The target is an SHSP domain-containing protein from Hadarchaeum.

Target sequence: MVKLPMVAPEICAHYHSGQRYEIHVKLPMVKKENIELSFSKKGFCIKAPRDDVVFATCYKLELPVDTNRIKTKYYDVEGLLEIIAPLLKPVKTKRIPIE

Starting binder: MRKLTKKEARKILKEIAKQEKLDLDVDEYDVEIPAQQQYPNHIIYHFALTRGNIDMDIFVLLEDGELDLMAIFVEVHN

All structures and binding effects described here are predictions from computer-modelled interfaces, not measurements.

## Phe59 and Asp68

The first variant changes binder Phe59 to Tyr and Asp68 to Gln. Phe59, in the third strand, rests against the target's Cys45, Thr57 and Cys58, while Asp68, in the fourth, touches its Lys42.

These replacements likely make the binder much looser than the parent sequence. No reliable docking emerges, so contacts cannot explain why, though losing a negative charge beside a lysine may contribute.

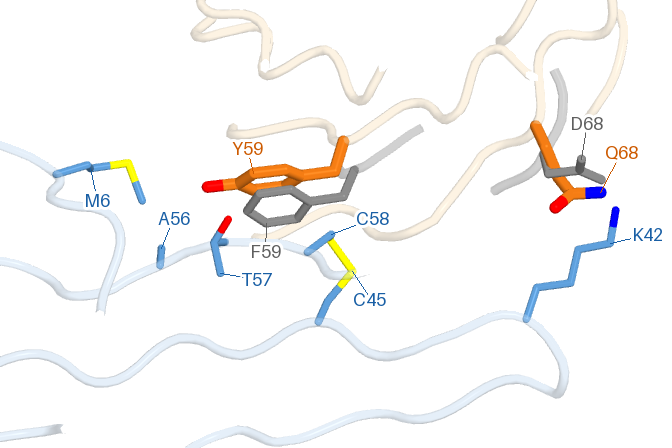
Phe59 to Tyr and Asp68 to Gln near target Lys42, Cys45 and Cys58, with old side chains gray, new ones orange and target residues blue. Throughout, dashed lines are the polar contacts of just the one model drawn; the text counts only contacts that most of the models share.

## His42 and Leu61

Binder His42, in the second strand, lies against target Lys60, and Leu61 touches target Lys42 and Lys60. The replacements are His42 to Tyr and Leu61 to Ile.

Predicted affinity increases, and this variant becomes the parent sequence. The partners stay the same, so the contacts leave the gain unexplained. A larger ring may cover the lysine's hydrocarbon stem better, and isoleucine generally suits strands.

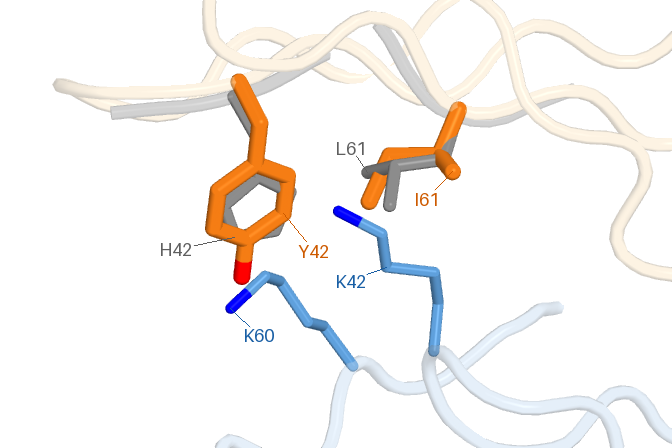
His42 to Tyr and Leu61 to Ile beside target Lys42 and Lys60.

## Phe73 and Glu75

Next come Phe73 to Trp and Glu75 to Asp, in the binder's fourth strand. Phe73 covers target Glu36, Ser38, Cys45, Ile46 and Lys47, and Glu75 forms a salt bridge with that lysine.

The pair is predicted to yield a far looser binder. Asp75 keeps the bridge, and Trp73 hydrogen-bonds to Glu36 but leaves Ser38. The bulkier ring may fit less well, or the shorter acid may reach less comfortably.

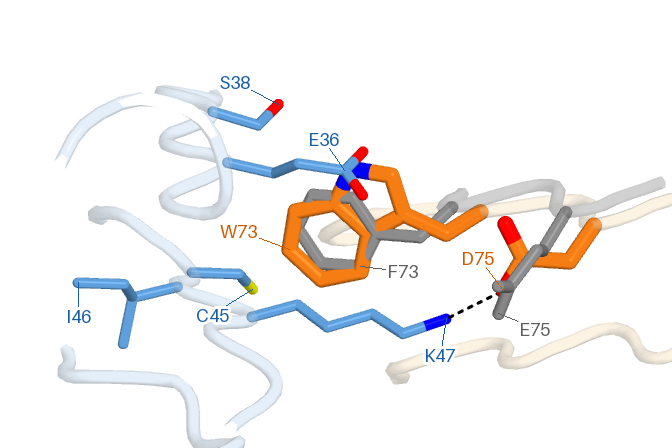
Phe73 to Trp and Glu75 to Asp with target Glu36, Ser38, Cys45, Ile46 and Lys47.

## Glu32, Phe59, Asp68 and His77

This variant combines Glu32 to Asp, Phe59 to Tyr, Asp68 to Glu and His77 to Asn. In the parent sequence, loop residues Glu32 and His77 graze target Lys3 and touch target Met1, respectively. Phe59 meets the target's Cys45 and Cys58, and Asp68 bridges to its Lys41 and Lys42.

The modelled binder holds much more weakly. Tyr59 keeps both cysteines, but the loop contacts fade, and Glu68 touches the lysines without forming salt bridges. Charge alone may not suffice at position 68.

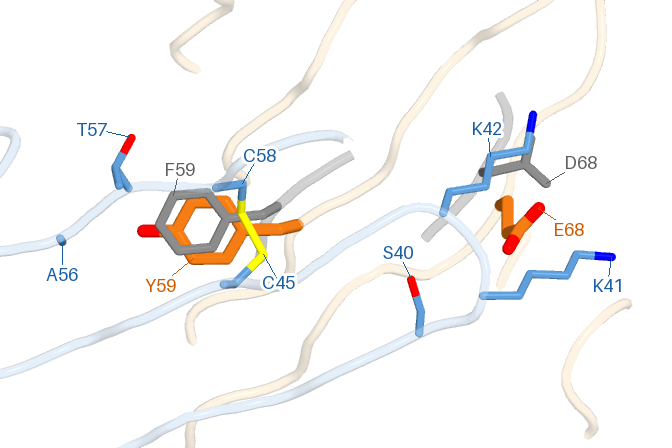
Phe59 to Tyr and Asp68 to Glu near target Lys41, Lys42, Cys45 and Cys58.

## Tyr42 and Asp57

Binder Tyr42 leans on target Lys60, and Asp57 pairs with target Lys47. Here the replacements are Tyr42 to Ser and Asp57 to Glu.

They likely loosen binding greatly. Ser42 hydrogen-bonds to Lys60, and Glu57 keeps its bridge while reaching target Met6, but binder His46 loses Met6 and Phe73 loses target Ser38. New hydrogen bonds, including some to the target backbone, apparently cannot make up for the lost packing.

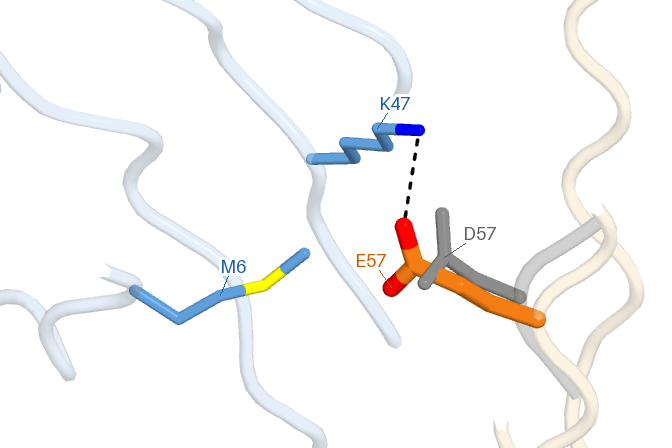
Asp57 to Glu with target Met6 and Lys47.

## Phe59, Asp68, Phe73 and Glu75

The replacements are Phe59 to Met, Asp68 to Tyr, Phe73 to Lys and Glu75 to Ile. They remove the binder's rings over target Cys45 and its acids facing target Lys41, Lys42 and Lys47.

Computed affinity decreases, and the binder docks differently. Met59 has no stable partner, Tyr68 meets target Lys94, Lys73 meets His14, and Ile75 brushes Ile11 and Cys12. Too little probably remains to hold the original site.

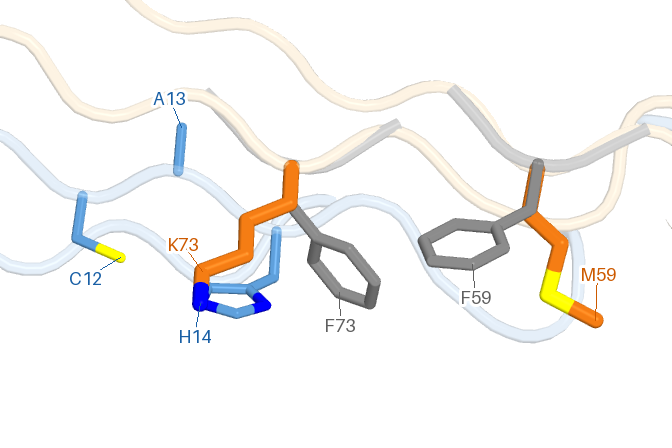
Phe59 to Met and Phe73 to Lys near target Cys12, Ala13 and His14, with the parent binder overlaid on the variant's pose.

## His46 and Phe59

Binder His46, in the second strand, touches target Met6, while Phe59 sits on target Cys45 and Cys58. This variant makes His46 to Phe and Phe59 to Tyr.

The result is a tighter predicted binder, which becomes the parent sequence. Phe46 extends to target Ala56 and Thr57, Tyr59 adds Lys47 and Ala56, and binder Ala35 now meets Met6. Broader nonpolar packing seems to outweigh lost contacts with target Lys41 and Lys42. Tyr59 also appeared in weaker variants, so its value may depend on the accompanying replacements.

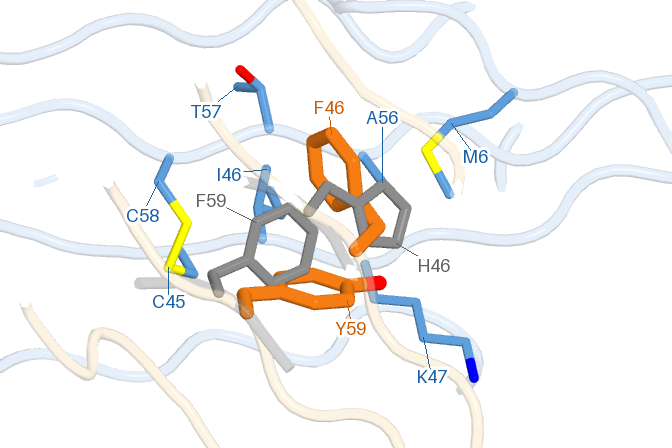
His46 to Phe and Phe59 to Tyr with target Met6, Cys45, Lys47, Ala56, Thr57 and Cys58.

## Gln37, Ile61, Glu63 and Asp68

Here we have Gln37 to Glu, Ile61 to Val, Glu63 to Asp and Asp68 to Ser. Gln37, in the binder's first strand, touches target Ala8 and hydrogen-bonds to Thr57 and the Ala56 backbone. The other three contact target Lys60, with Asp68 also bridging to Lys42.

Predicted binding is weaker. Glu37 retains only the Thr57 bond, plausibly because it lacks the amide's hydrogen-bond donor. Asp63 keeps its bridge, but the smaller Val61 and Ser68 hardly reach the target.

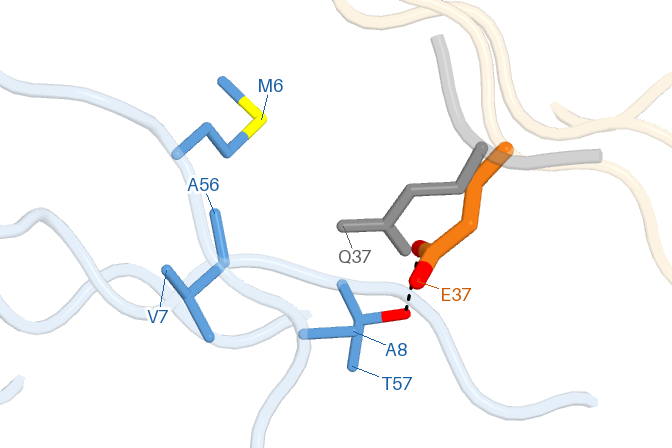
Gln37 to Glu near target Ala8, Ala56 and Thr57.

## Met70 and Phe73

Binder Met70 lies across target Gly43, Cys45 and Cys58, and Phe73 spans Glu36, Ser38, Cys45 and Lys47. The replacements are Met70 to Ala and Phe73 to Val.

The binder likely becomes far looser than the parent sequence. Ala70 only skims the cysteines, and Val73 only skims Glu36 and Ser38. Both remain hydrophobic but seem too short to cover this surface.

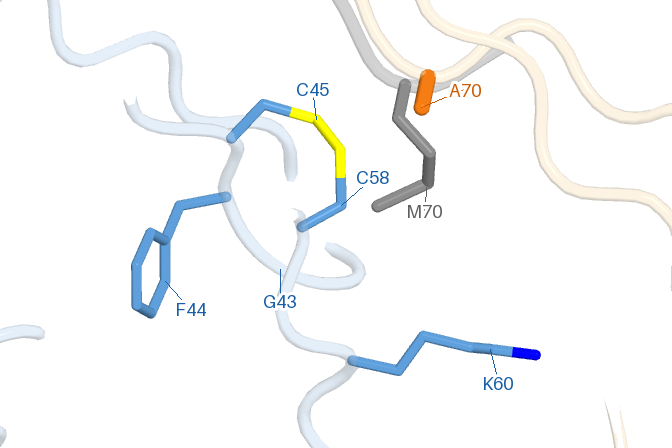
Met70 to Ala near target Gly43, Cys45 and Cys58.

## Asp57, Ile61, Glu63 and Phe73

This variant carries Asp57 to Glu, Ile61 to Asn, Glu63 to Arg and Phe73 to Ser. Asp57 and Phe73 share target Lys47, while Ile61 and Glu63 share target Lys60.

Predicted affinity falls sharply, and the model cannot place the binder reliably. With no contacts to read, plausible causes include lost hydrophobic surface and repulsion between Arg63 and the target's lysines.

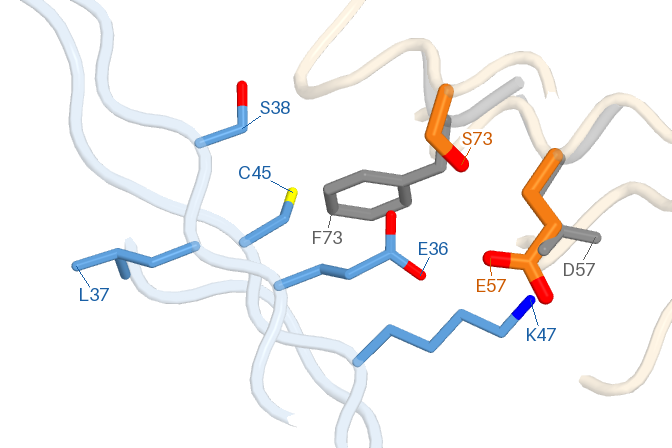
Asp57 to Glu and Phe73 to Ser near target Glu36, Ser38, Cys45 and Lys47, with the variant overlaid on the parent's pose.

## Phe46 and Ile61

Phe46 to His and Ile61 to Leu restore starting residues. Binder Phe46 covers target Met6, Ala56 and Thr57, and Ile61 touches target Lys60.

Together they yield a much looser modelled binder, in a shifted pose. Leu61 picks up target Lys42, but His46 keeps only Met6, and other binder contacts with Met6 and Ala56 disappear. This suggests that Tyr59, still present, is not enough without Phe46, Ile61 or both.

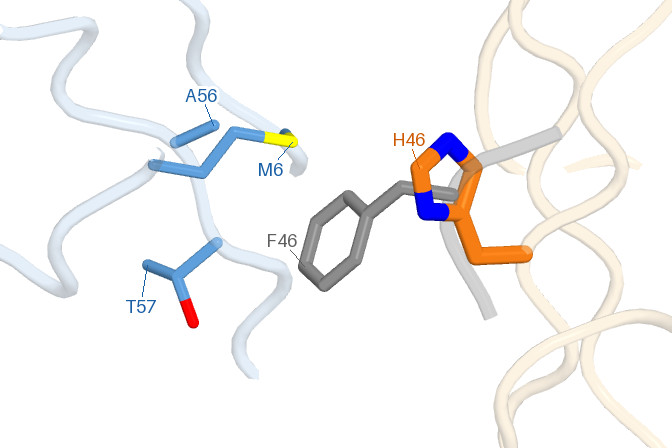
Phe46 to His with target Met6, Ala56 and Thr57.

## Lys11, Glu32, Ile44 and Leu62

The replacements are Lys11 to Glu, Glu32 to Asp, Ile44 to Phe and Leu62 to Asp. Binder Ile44, in the second strand, touches target Cys58, and Glu32 grazes target Lys3. Neither Lys11, in a helix, nor Leu62 has a steady partner.

This variant is predicted to bind more strongly and becomes the parent sequence. Phe44 stretches along the target's Cys58, Tyr59 and Lys60, and Asp32 bridges to Lys3, although contacts with target Ala56 are lost. The wider ring is a plausible contributor. Glu11 and Asp62 stay out of contact, but the added negative charge may suit this lysine-rich site.

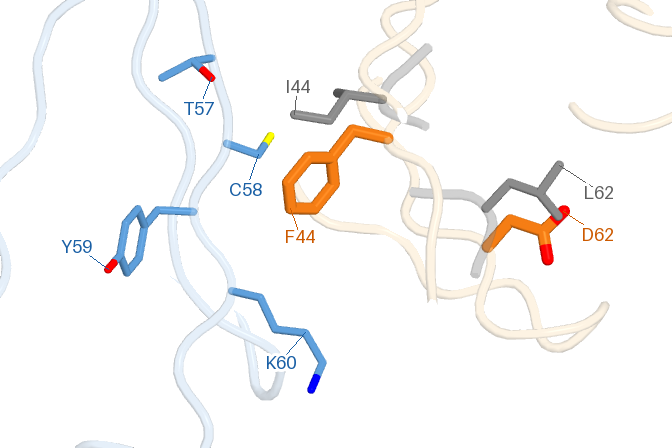
Ile44 to Phe and Leu62 to Asp near target Cys58, Tyr59 and Lys60.

## Gln37, Phe46, Ile61 and Asn78

Next are Gln37 to Ser, Phe46 to His, Ile61 to Met and Asn78 to Gln. Gln37 hydrogen-bonds to target Thr57, Phe46 covers target Met6, Thr57 and Cys58, and Ile61 touches target Lys42 and Lys60. Asn78 has no regular partner.

These replacements likely make the binder far looser. Met61 keeps both lysines and Gln78 stays free, but Ser37 loses contact and His46 again reaches only Met6. Leaving Thr57 poorly engaged may be the main cost.

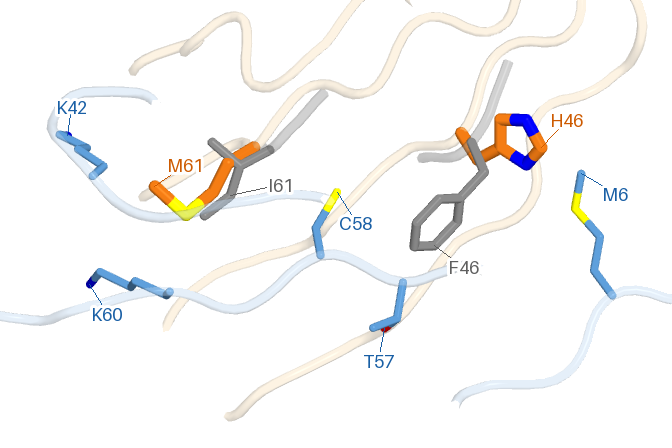
Phe46 to His and Ile61 to Met with target Met6, Lys42, Thr57, Cys58 and Lys60.

## Ile61 and Glu63

Binder Ile61 lies against target Lys42 and Lys60, and Glu63 forms salt bridges with both. Ile61 to Asp and Glu63 to Ile swap the greasy and acidic positions.

Computed affinity drops steeply. Asp61 bridges to Lys60, but Ile63 scarcely reaches it, and neither engages Lys42. Placement seems to matter, since a lysine offers a nonpolar stem for packing and a charged tip for pairing.

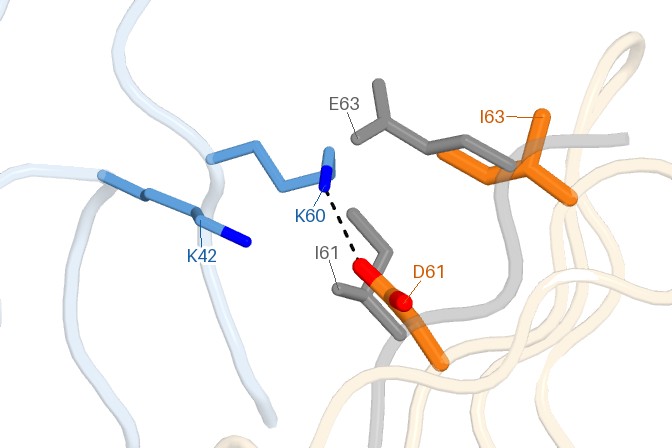
Ile61 to Asp and Glu63 to Ile beside target Lys42 and Lys60.

## Tyr42 and Met70

This variant makes Tyr42 to Ser and Met70 to Leu. Tyr42 rests on target Lys60, while Met70 contacts the target from Lys42 through Cys45 and at Cys58.

The pair yields a far looser predicted binder. Ser42 finds no lasting partner, Leu70 keeps only the cysteines, and binder Ile61 loses Lys60. Branched leucine probably cannot follow the surface as flexible methionine does, though losing the tyrosine may matter as much.

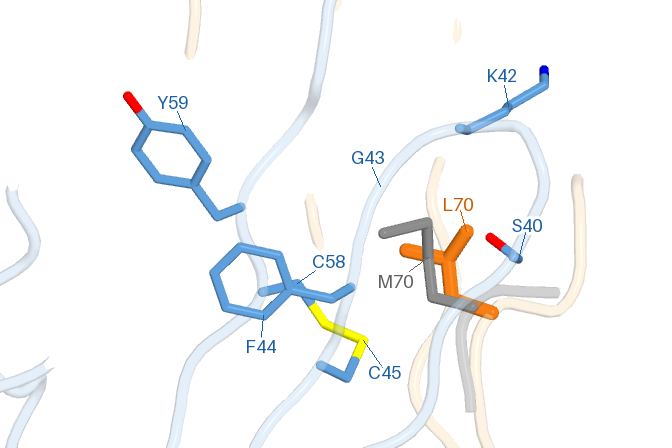
Met70 to Leu with target Lys42, Gly43, Phe44, Cys45 and Cys58.

## Phe44 and Tyr59

The binder's Phe44 covers target Cys58 through Lys60, and its Tyr59 sits on target Cys45 and Cys58. The replacements are Phe44 to Ile and Tyr59 to Phe.

Modelled binding is much weaker. Phe59 keeps the cysteines and adds target Ala56, but Ile44 reaches only Cys58, and binder Ile61 and Glu63 lose target Lys42. The shrunken coverage points to Phe44, though the tyrosine's hydroxyl may also count.

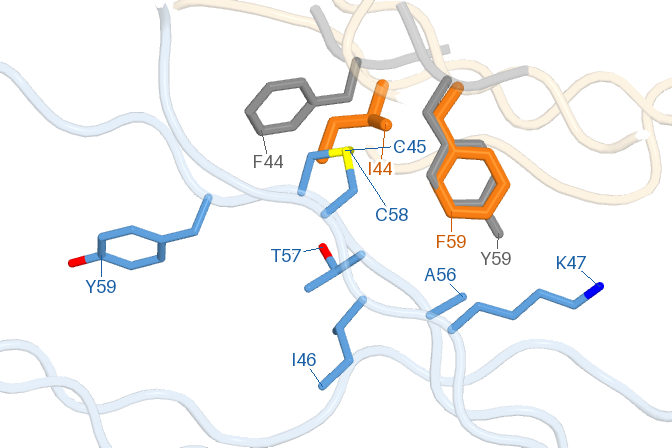
Phe44 to Ile and Tyr59 to Phe near target Cys45, Ala56, Cys58 and Tyr59.

## What this target wants

The best design carries Lys11 to Glu, Glu32 to Asp, His42 to Tyr, Ile44 to Phe, His46 to Phe, Phe59 to Tyr, Leu61 to Ile and Leu62 to Asp. It is predicted to bind far better than the starting binder, with a confidently modelled interface.

Final sequence: MRKLTKKEAREILKEIAKQEKLDLDVDEYDVDIPAQQQYPNYIFYFFALTRGNIDMDIYVIDEDGELDLMAIFVEVHN

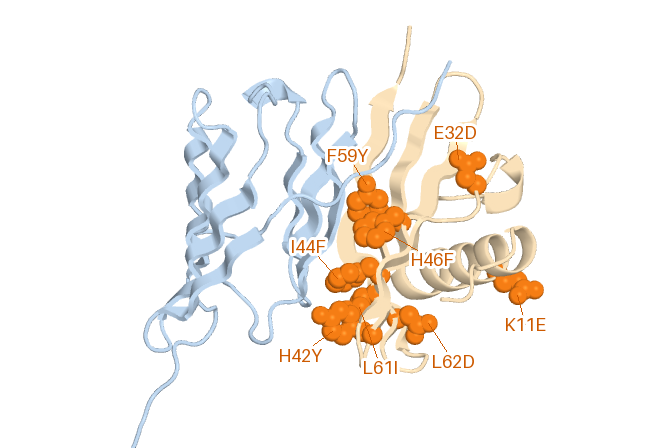
The final complex, with the target pale blue, the binder pale orange and side chains that differ from the start as orange spheres.

Every variant combined replacements, so individual preferences remain inferences. The predictions favor large side chains over the target's Cys45 and Cys58, supplied by binder Phe44, Phe46, Tyr59, Met70 and Phe73. Phe46 also covers target Met6, while binder Gln37 hydrogen-bonds to target Thr57.

Around this core, they favor both packing and charge against the target's lysines. Binder Tyr42 and Ile61 lie against Lys60, while binder Asp32 pairs with Lys3, Asp57 with Lys47, Glu63 with Lys42 and Lys60, and Asp68 with Lys41 and Lys42.

The predictions argue against shrinking the core side chains, swapping the roles of positions 61 and 63, or trading packing for a hydrogen bond. Even similar residues deserve caution, since every variant that replaced binder Asp57, Asp68, Met70 or Phe73 was predicted to bind more weakly.